Scientist: The target is bacteriohemerythrin: MPVKFLWDLRYSVGDEVIDSQHRRLFDLGNEMQNIQLPEVARTIMNLYRHTREHFDTEEQHMKVIGYHELDQHRELHNGLISGLNSLIEKPVDSVAGLERLKKFVYDWIIDHILNHDKKYFEFSQEKIKRNVTISKEISQ

The starting nanobody, numbered sequentially like the target, is: DVQLQASGGGSVQAGGSLRLSCVASQNILDLLNVGWYRQVPGSQRERVALINLANIKYAGSVEGRFTISRDNAKNSIYLQMNNLKPEDSAVYYCRAMNSNIYWGQGTQVTVSS

Here is the predicted structure of the unmutated complex.
Amino acid sequence: MPVKFLWDLRYSVGDEVIDSQHRRLFDLGNEMQNIQLPEVARTIMNLYRHTREHFDTEEQHMKVIGYHELDQHRELHNGLISGLNSLIEKPVDSVAGLERLKKFVYDWIIDHILNHDKKYFEFSQEKIKRNVTISKEISQ
Amino acid sequence: DVQLQASGGGSVQAGGSLRLSCVASQNILDLLNVGWYRQVPGSQRERVALINLANIKYAGSVEGRFTISRDNAKNSIYLQMNNLKPEDSAVYYCRAMNSNIYWGQGTQVTVSS
């Protein structure tokens, strides 16, 4: 049965660019839940392009703020990107394979945002709070 | 949450064969990739063989001698290691990835000349 990605504040990380990219990932995930075999190649290509852009944006920011789990996060990103590339080269050609792919994409998006991107967001927010406190102490 | 149990290590003479097994607690068709890594003391773990969705890849040093395979009904992946060399001596780990990375316990492979 098709599932639907419903955006709400649980998924927000407090950054407009990242949140916008996460919403577009939800939109692509919803599109994917409704496709048939002839549409797979185009949908995978669209997911690949957006995902690559989004991961590059996240990794750049993680590098700038010194996120201590950047290398692990990048490895998860590279795994998915490499997997999507292999599906561009050798597309899914069965209904059962397509249904497994739909479920995998749904589970990956939800889990990655809630378990990995939220941790990165928490780290980023703690760093911002610390910098504001230091600035107030200096100006006093 | 994926649990991985690796087995099949042991000692063999050069030119011998071993087969490693790894049993997953989750359906391996639901994983982005599964593979084998190895580590010698003082070095980083290196990728030996990987099944990533549609593709199989091997490290150059083992290509032609090692074969990764899977049995979906048993939730297992295997590494058939033929024509073993002393350089293949290491602790071998299975690894799985979905939105997380999971490691199995290591199994020692020792190849004597």

Every structure and effect we discuss is computed by a prediction model rather than measured.

How does Leu29Phe, in the binder's CDR1, look for binding?

Colleague: Poor; predicted binding deteriorates. Leu29 rests against the target's Arg100, which the phenylalanine only grazes. Contacts with the target's Ser86 and Lys90 appear elsewhere, but the binder's Met97 leaves Glu75. The rigid ring may fit less well than leucine and shift the binder. The starting design remains the running best.

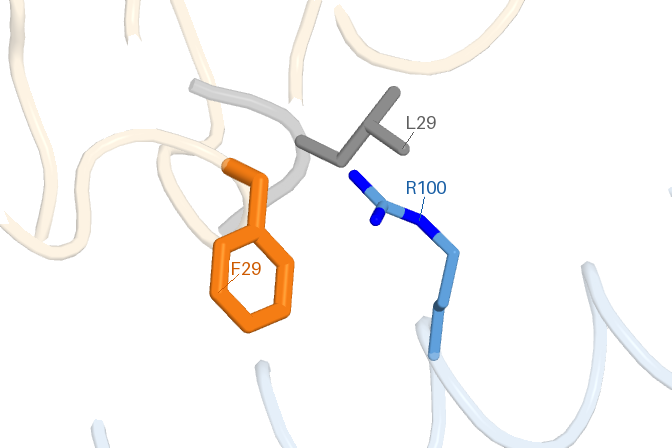
Leu29Phe near the target's Arg100, with the old side chain gray, the new one orange and target residues blue. Dashes in these pictures mark polar contacts in a single prediction; the discussion ignores those that don't recur across predictions.

Scientist: Quick sanity check on Leu29Arg with Ser99Asn: gain, loss, or wash?

Colleague: A large predicted loss, with no reliable placement of the binder. Ser99, in CDR3, had nestled against the target's Trp108 and Asp111, hydrogen bonding to Asp111 and, through the backbone, to His116. Asparagine may crowd that spot, or the new arginine may repel the target's Arg100.

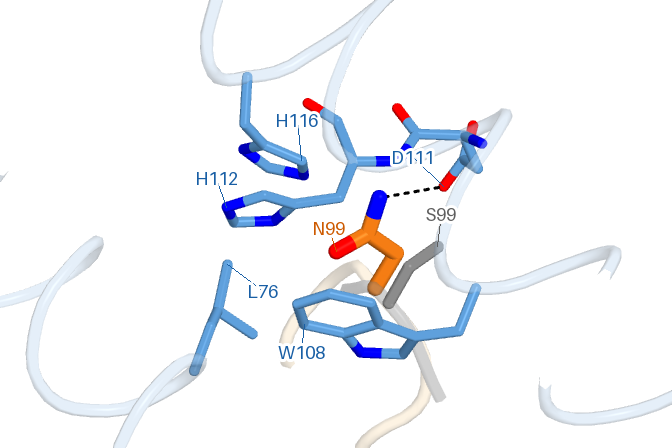
Ser99Asn among the target's Trp108, Asp111 and His116.

Scientist: What's Leu29Ser with Asn55Phe likely to do to binding?

Colleague: Likely diminish it sharply; the model cannot settle on a complex. Serine offers little of leucine's greasy surface to the target's Arg100, while phenylalanine puts a bulky ring where Asn55, in CDR2, lay against the target's Ser86. Either could be responsible.

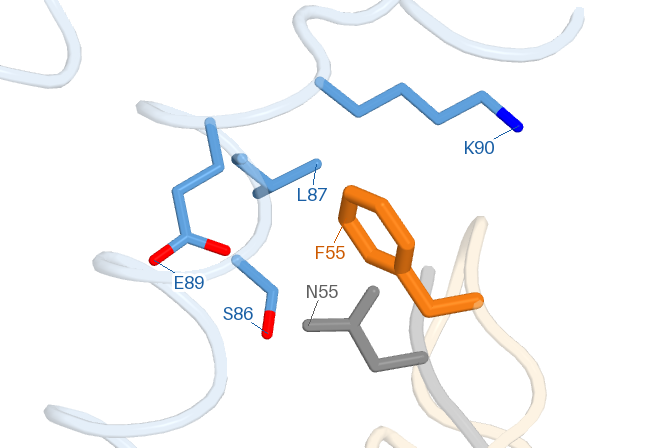
Asn55Phe beside the target's Ser86, Glu89 and Lys90.

Scientist: What's the effect of Leu31Phe on binding?

Colleague: Negative, as predicted. Leu31, in CDR1, only brushes the target's Phe104, and its replacement makes no consistent contact. So little changes that the contacts don't really explain the decline.

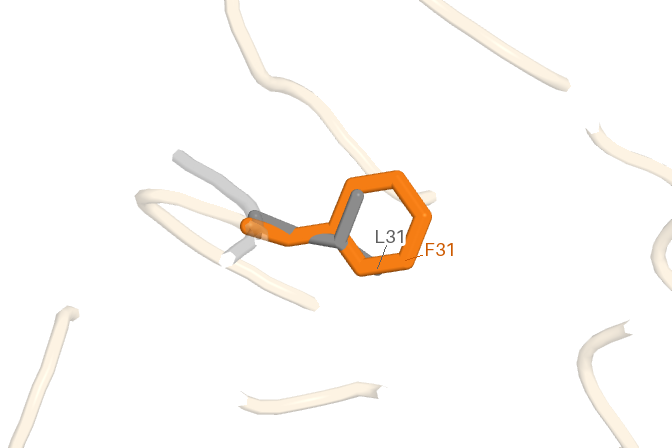
Leu31Phe, with no target residue close enough to be drawn.

Scientist: Could you help me understand the effect of Asp30Tyr with Leu32Pro on how well the binder recognises the target?

Colleague: Predicted recognition suffers badly, and the binder's position becomes uncertain. Asp30 hardly reaches the target's Phe104, but Leu32 covers Gly79, Leu80 and Phe104. Proline would shrink that hydrophobic contact and constrain CDR1's backbone, making it a plausible culprit, though this mutant can't separate the edits.

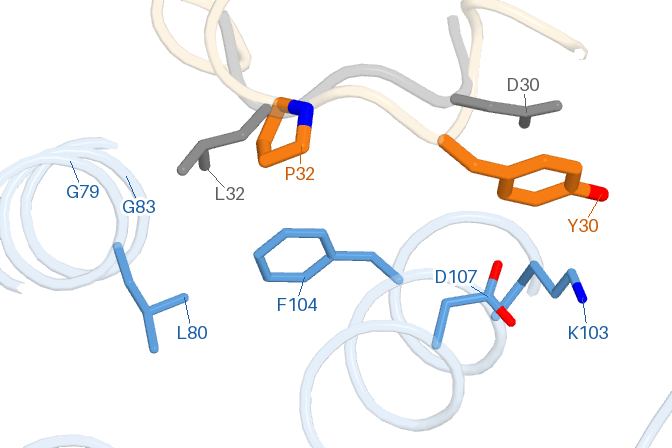
Asp30Tyr and Leu32Pro near the target's Gly79, Leu80 and Phe104.

Scientist: How does Asn98Trp, in CDR3, look for binding?

Colleague: Very poor; no trustworthy complex is predicted. Asn98 makes a backbone hydrogen bond to the target's Trp108. A new side chain could in principle preserve that, so I infer that the large indole doesn't suit the loop's shape or surroundings.

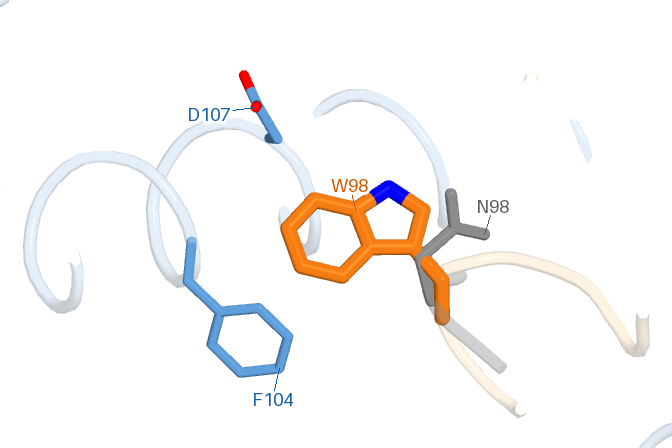
Asn98Trp near the target's Phe104 and Asp107.

Scientist: Met97Asn with Ser99Ile: gain, loss, or wash?

Colleague: A heavy predicted loss, without a dependable binding arrangement. Met97 lay along the target's Glu75 and Gly79, and asparagine is shorter and more polar. Isoleucine, meanwhile, lacks the hydroxyl serine can offer the target's Asp111. Both edits could undermine CDR3.

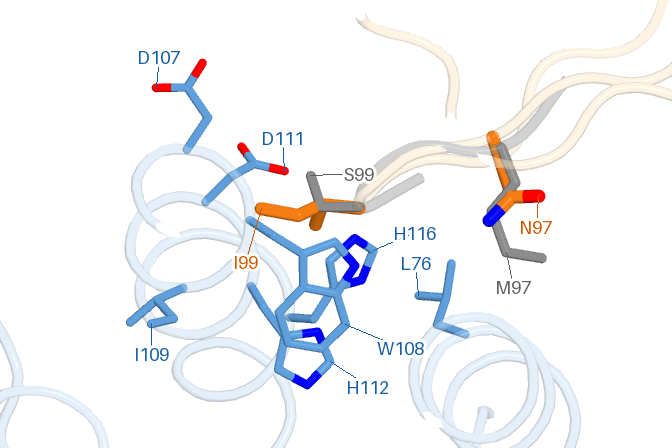
Met97Asn and Ser99Ile laid onto the earlier design's pose, near the target's Leu76, Trp108, Asp111 and His116.

Scientist: What's Ala54Phe likely to do to binding?

Colleague: Likely diminish it greatly, leaving the docking unresolved. Ala54, in CDR2, just skims the target's Ser86 and Lys90. A light contact needn't mean spare room, and this position probably needs to stay small.

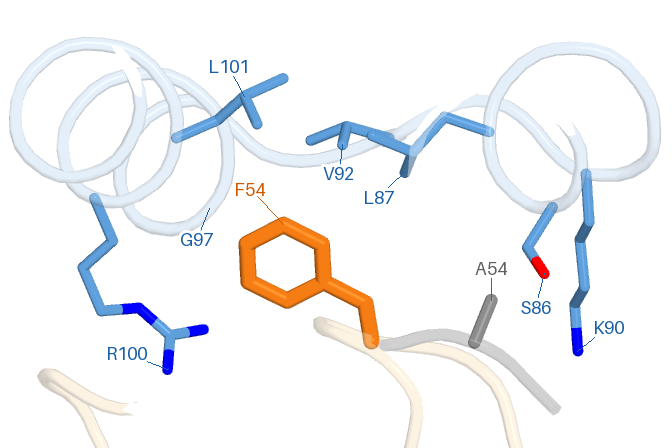
Ala54Phe near the target's Ser86, Leu87 and Lys90.

Scientist: What's the effect of Ser99Asn with Ile101Met?

Colleague: Negative, strongly so in the prediction, which finds no convincing placement. Ile101, in CDR3, sat against the target's Glu75 and Leu76, and flexible methionine may fill that space less firmly. Asparagine may again disturb serine's fit at the target's Asp111, but it isn't tested alone.

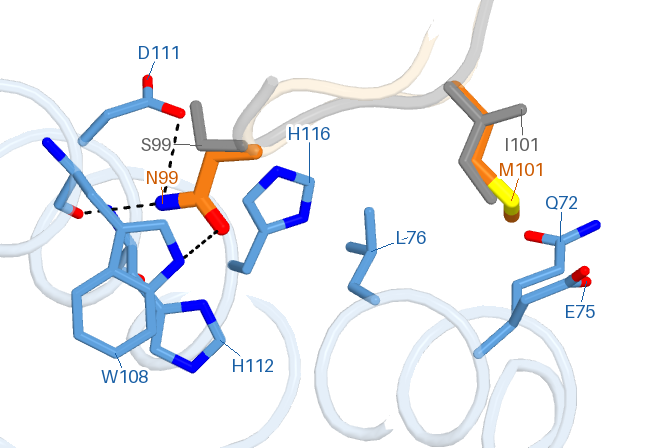
Ser99Asn and Ile101Met near the target's Glu75, Leu76, Trp108 and Asp111.

Scientist: I wonder how Asn52Glu with Ala54Gly, both in CDR2, affects recognition.

Colleague: Predicted recognition improves greatly. Asn52 hydrogen bonded to the target's Ser82; glutamate bonds to both Ser82 and Ser86 and lies against Ser82 and Gly83. Gly54 has no lasting contact. The binder's Lys57 also gains a hydrogen bond to Ser82, while its Leu32 loses the target's Leu80.

A longer side chain ending in a carboxylate suits those serine hydroxyls, and glycine may let the loop adjust, but neither edit can take sole credit. This mutant becomes the running best, and both edits carry forward.

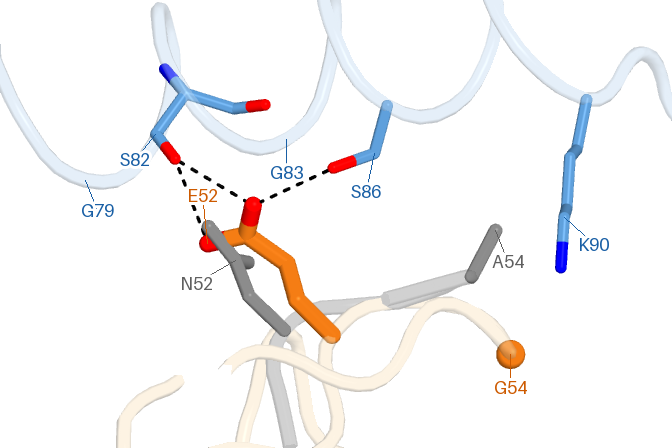
Asn52Glu and Ala54Gly beside the target's Ser82, Gly83, Ser86 and Lys90.

Scientist: How does Leu53His look on that background?

Colleague: Very poor; modelled binding drops steeply. Leu53, in CDR2, sits over the target's Gly83 and Leu87. Histidine keeps Leu87 but trades Gly83 for Ser86, and the binder's Asn98 loses its backbone bond to Trp108. A polar ring seems a poor substitute on this nonpolar patch.

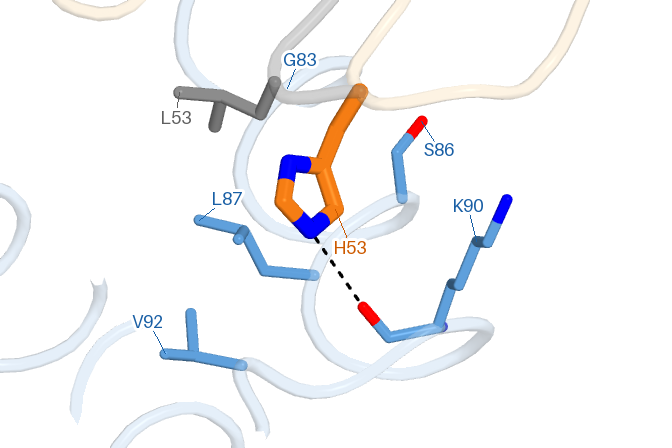
Leu53His near the target's Gly83, Ser86 and Leu87.

Scientist: Quick check on Asn100Leu: gain, loss, or wash?

Colleague: A large predicted loss, with the complex left in doubt. Asn100, in CDR3, hydrogen bonds to the target's His116. Leucine is similar in size but its side chain cannot make that bond, suggesting that polarity matters here.

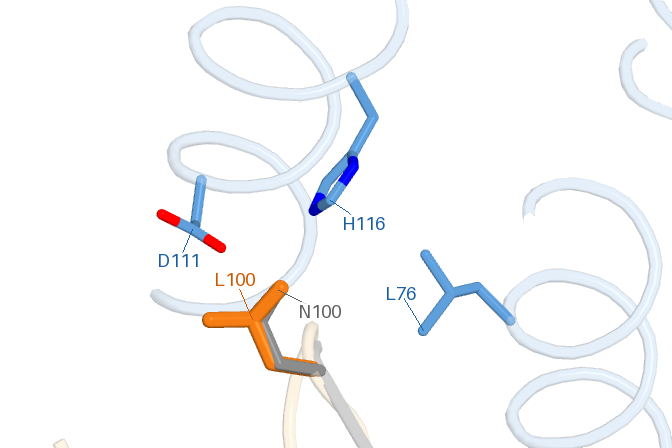
Asn100Leu near the target's Leu76, Asp111 and His116.

Scientist: What's Met97Trp likely to do?

Colleague: Likely diminish binding severely. In the running best, Met97 rests on the target's Gly79, which tryptophan scarcely reaches. New contacts form elsewhere, with the target's Phe104, Lys90 and Asp111, but the binder's Leu29, Leu32 and Lys57 lose Arg100, Gly79 and Ser82 respectively. The ring appears to push the interface out of register.

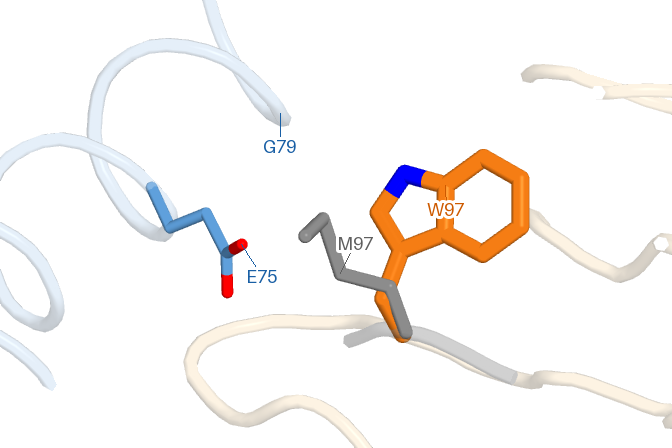
Met97Trp beside the target's Glu75 and Gly79.

Scientist: What's the effect of Asn98Ile?

Colleague: Negative, according to the model. The backbone hydrogen bond to the target's Trp108 survives, so the contacts don't explain it. Given the tryptophan result too, asparagine may support CDR3's shape better than hydrophobic residues do.

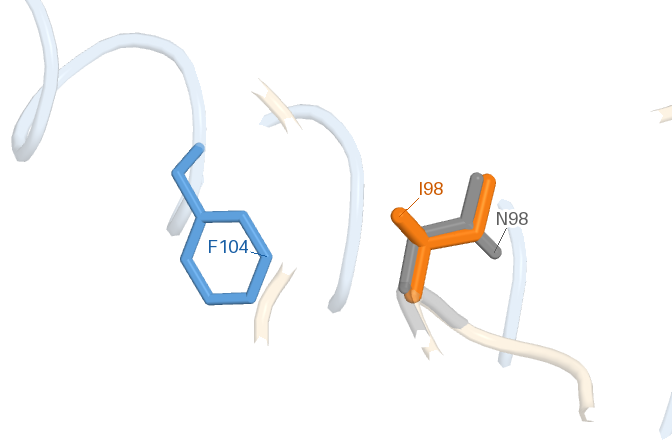
Asn98Ile near the target's Phe104.

Scientist: Help me understand what Arg95Trp with Ser99Lys does to recognition.

Colleague: It is expected to suffer greatly, and no credible complex emerges. Arg95, in CDR3, forms a salt bridge with the target's Glu75, which neutral tryptophan cannot. Lysine might seem a match for the target's Asp111, but may be too long for serine's place beside Trp108. Their shares of the loss are unknown.

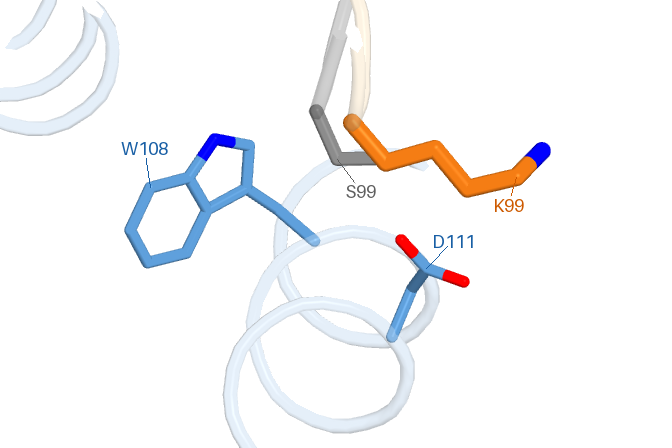
Ser99Lys beside the target's Trp108 and Asp111.

Scientist: How does Met97Ile look for binding?

Colleague: Very poor; predicted binding falls a long way. The contact moves from the target's Gly79 to Leu76. The binder's Glu52 comes off Gly83, and its Lys57 switches from Ser82 to Ser86. Despite some new contacts, hydrophobicity alone seems insufficient: a slender, unbranched chain may lie best over the target's glycine.

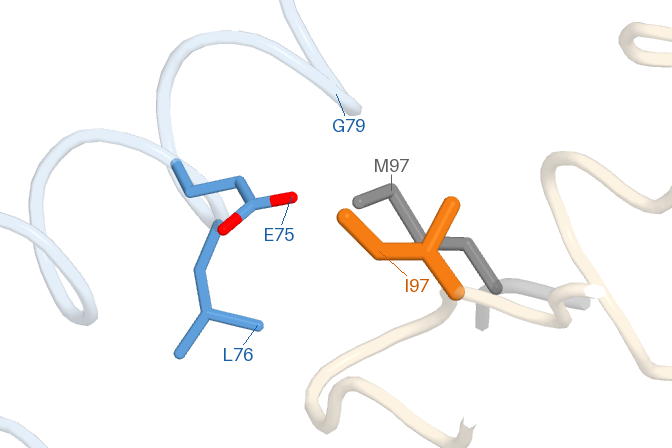
Met97Ile near the target's Glu75, Leu76 and Gly79.

Scientist: Asn55Lys with Arg95His: gain, loss, or wash?

Colleague: A large predicted loss. Lys55 stays against the target's Ser86 and gains a salt bridge to Glu89, but gives up asparagine's hydrogen bond to Ser86. His95 loses the bridge to the target's Glu75 and finds no stable partner. The new bridge may not repay the old one, though neither edit is isolated.

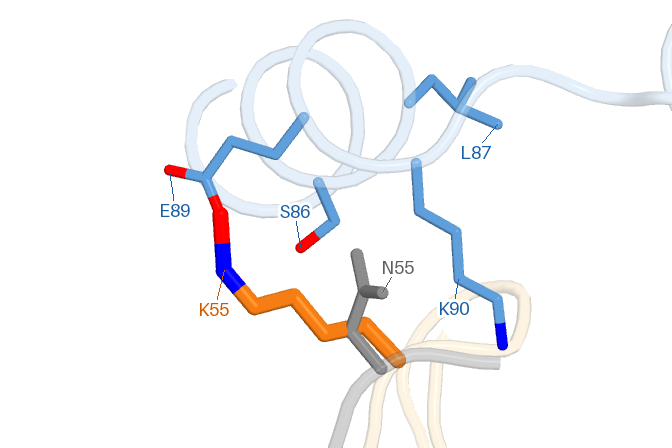
Asn55Lys near the target's Ser86, Glu89 and Lys90.

Scientist: What's Asn55Val likely to do to binding?

Colleague: Likely enhance it. Valine also gives up the hydrogen bond to the target's Ser86, but fits against both Ser86 and Glu89. The binder's Glu52 now leans on Ser86 too, and its Gly54 gains a backbone hydrogen bond to the target's Lys90. A compact nonpolar side chain seems to seat CDR2 more closely. This mutant becomes the running best.

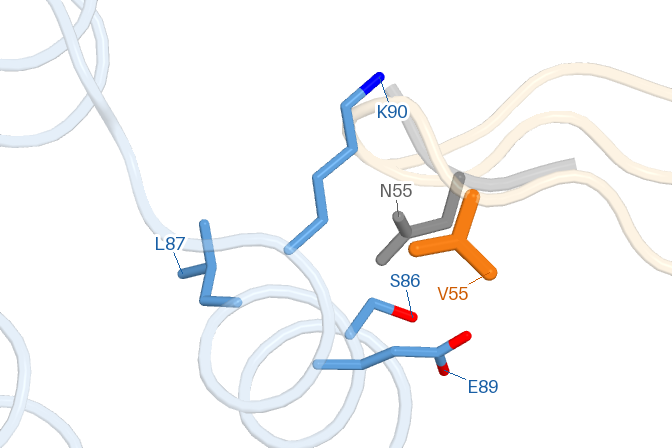
Asn55Val near the target's Ser86, Glu89 and Lys90.

Scientist: Which design comes out best overall?

Colleague: The one carrying Asn52Glu, Ala54Gly and Asn55Val. It has a confidently modelled interface and is predicted to bind far better than the start: DVQLQASGGGSVQAGGSLRLSCVASQNILDLLNVGWYRQVPGSQRERVALIELGVIKYAGSVEGRFTISRDNAKNSIYLQMNNLKPEDSAVYYCRAMNSNIYWGQGTQVTVSS

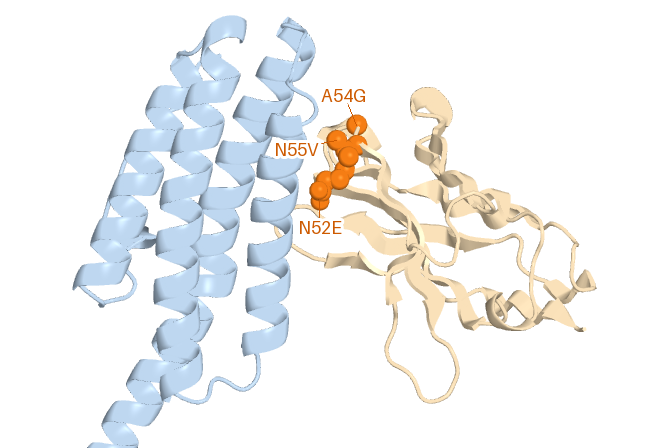
The whole final complex, with the target pale blue, the binder pale orange and the side chains that differ from the start as orange spheres.

Scientist: So what does this target want from a binder?

Colleague: The predictions favor a close fit along a mostly helical surface. In CDR2, that means Glu52 and Lys57 hydrogen bonding to the target's Ser82, with Glu52 also reaching Ser86. They favor leucine at 53 over the target's Gly83 and Leu87, a tiny residue at 54, and compact valine at 55. In CDR1, Leu29 and Leu32 supply aliphatic surface for the target's Arg100, Gly79 and Phe104.

CDR3 is best left as it starts. Arg95 pairs with the target's Glu75, while flexible Met97 and branched Ile101 cover the area around Leu76. Small polar Asn98, Ser99 and Asn100 engage the target's Trp108, Asp111 and His116. The case for Arg95, Ser99, Ile101 and Leu32 is less direct, since they change only in paired edits.

The predictions argue against aromatic bulk at binder positions 29, 31, 54, 97 and 98, histidine at 53, isoleucine at 97, and hydrophobic replacements for Asn98 or Asn100. They also discourage chasing a new contact at the expense of the fit elsewhere.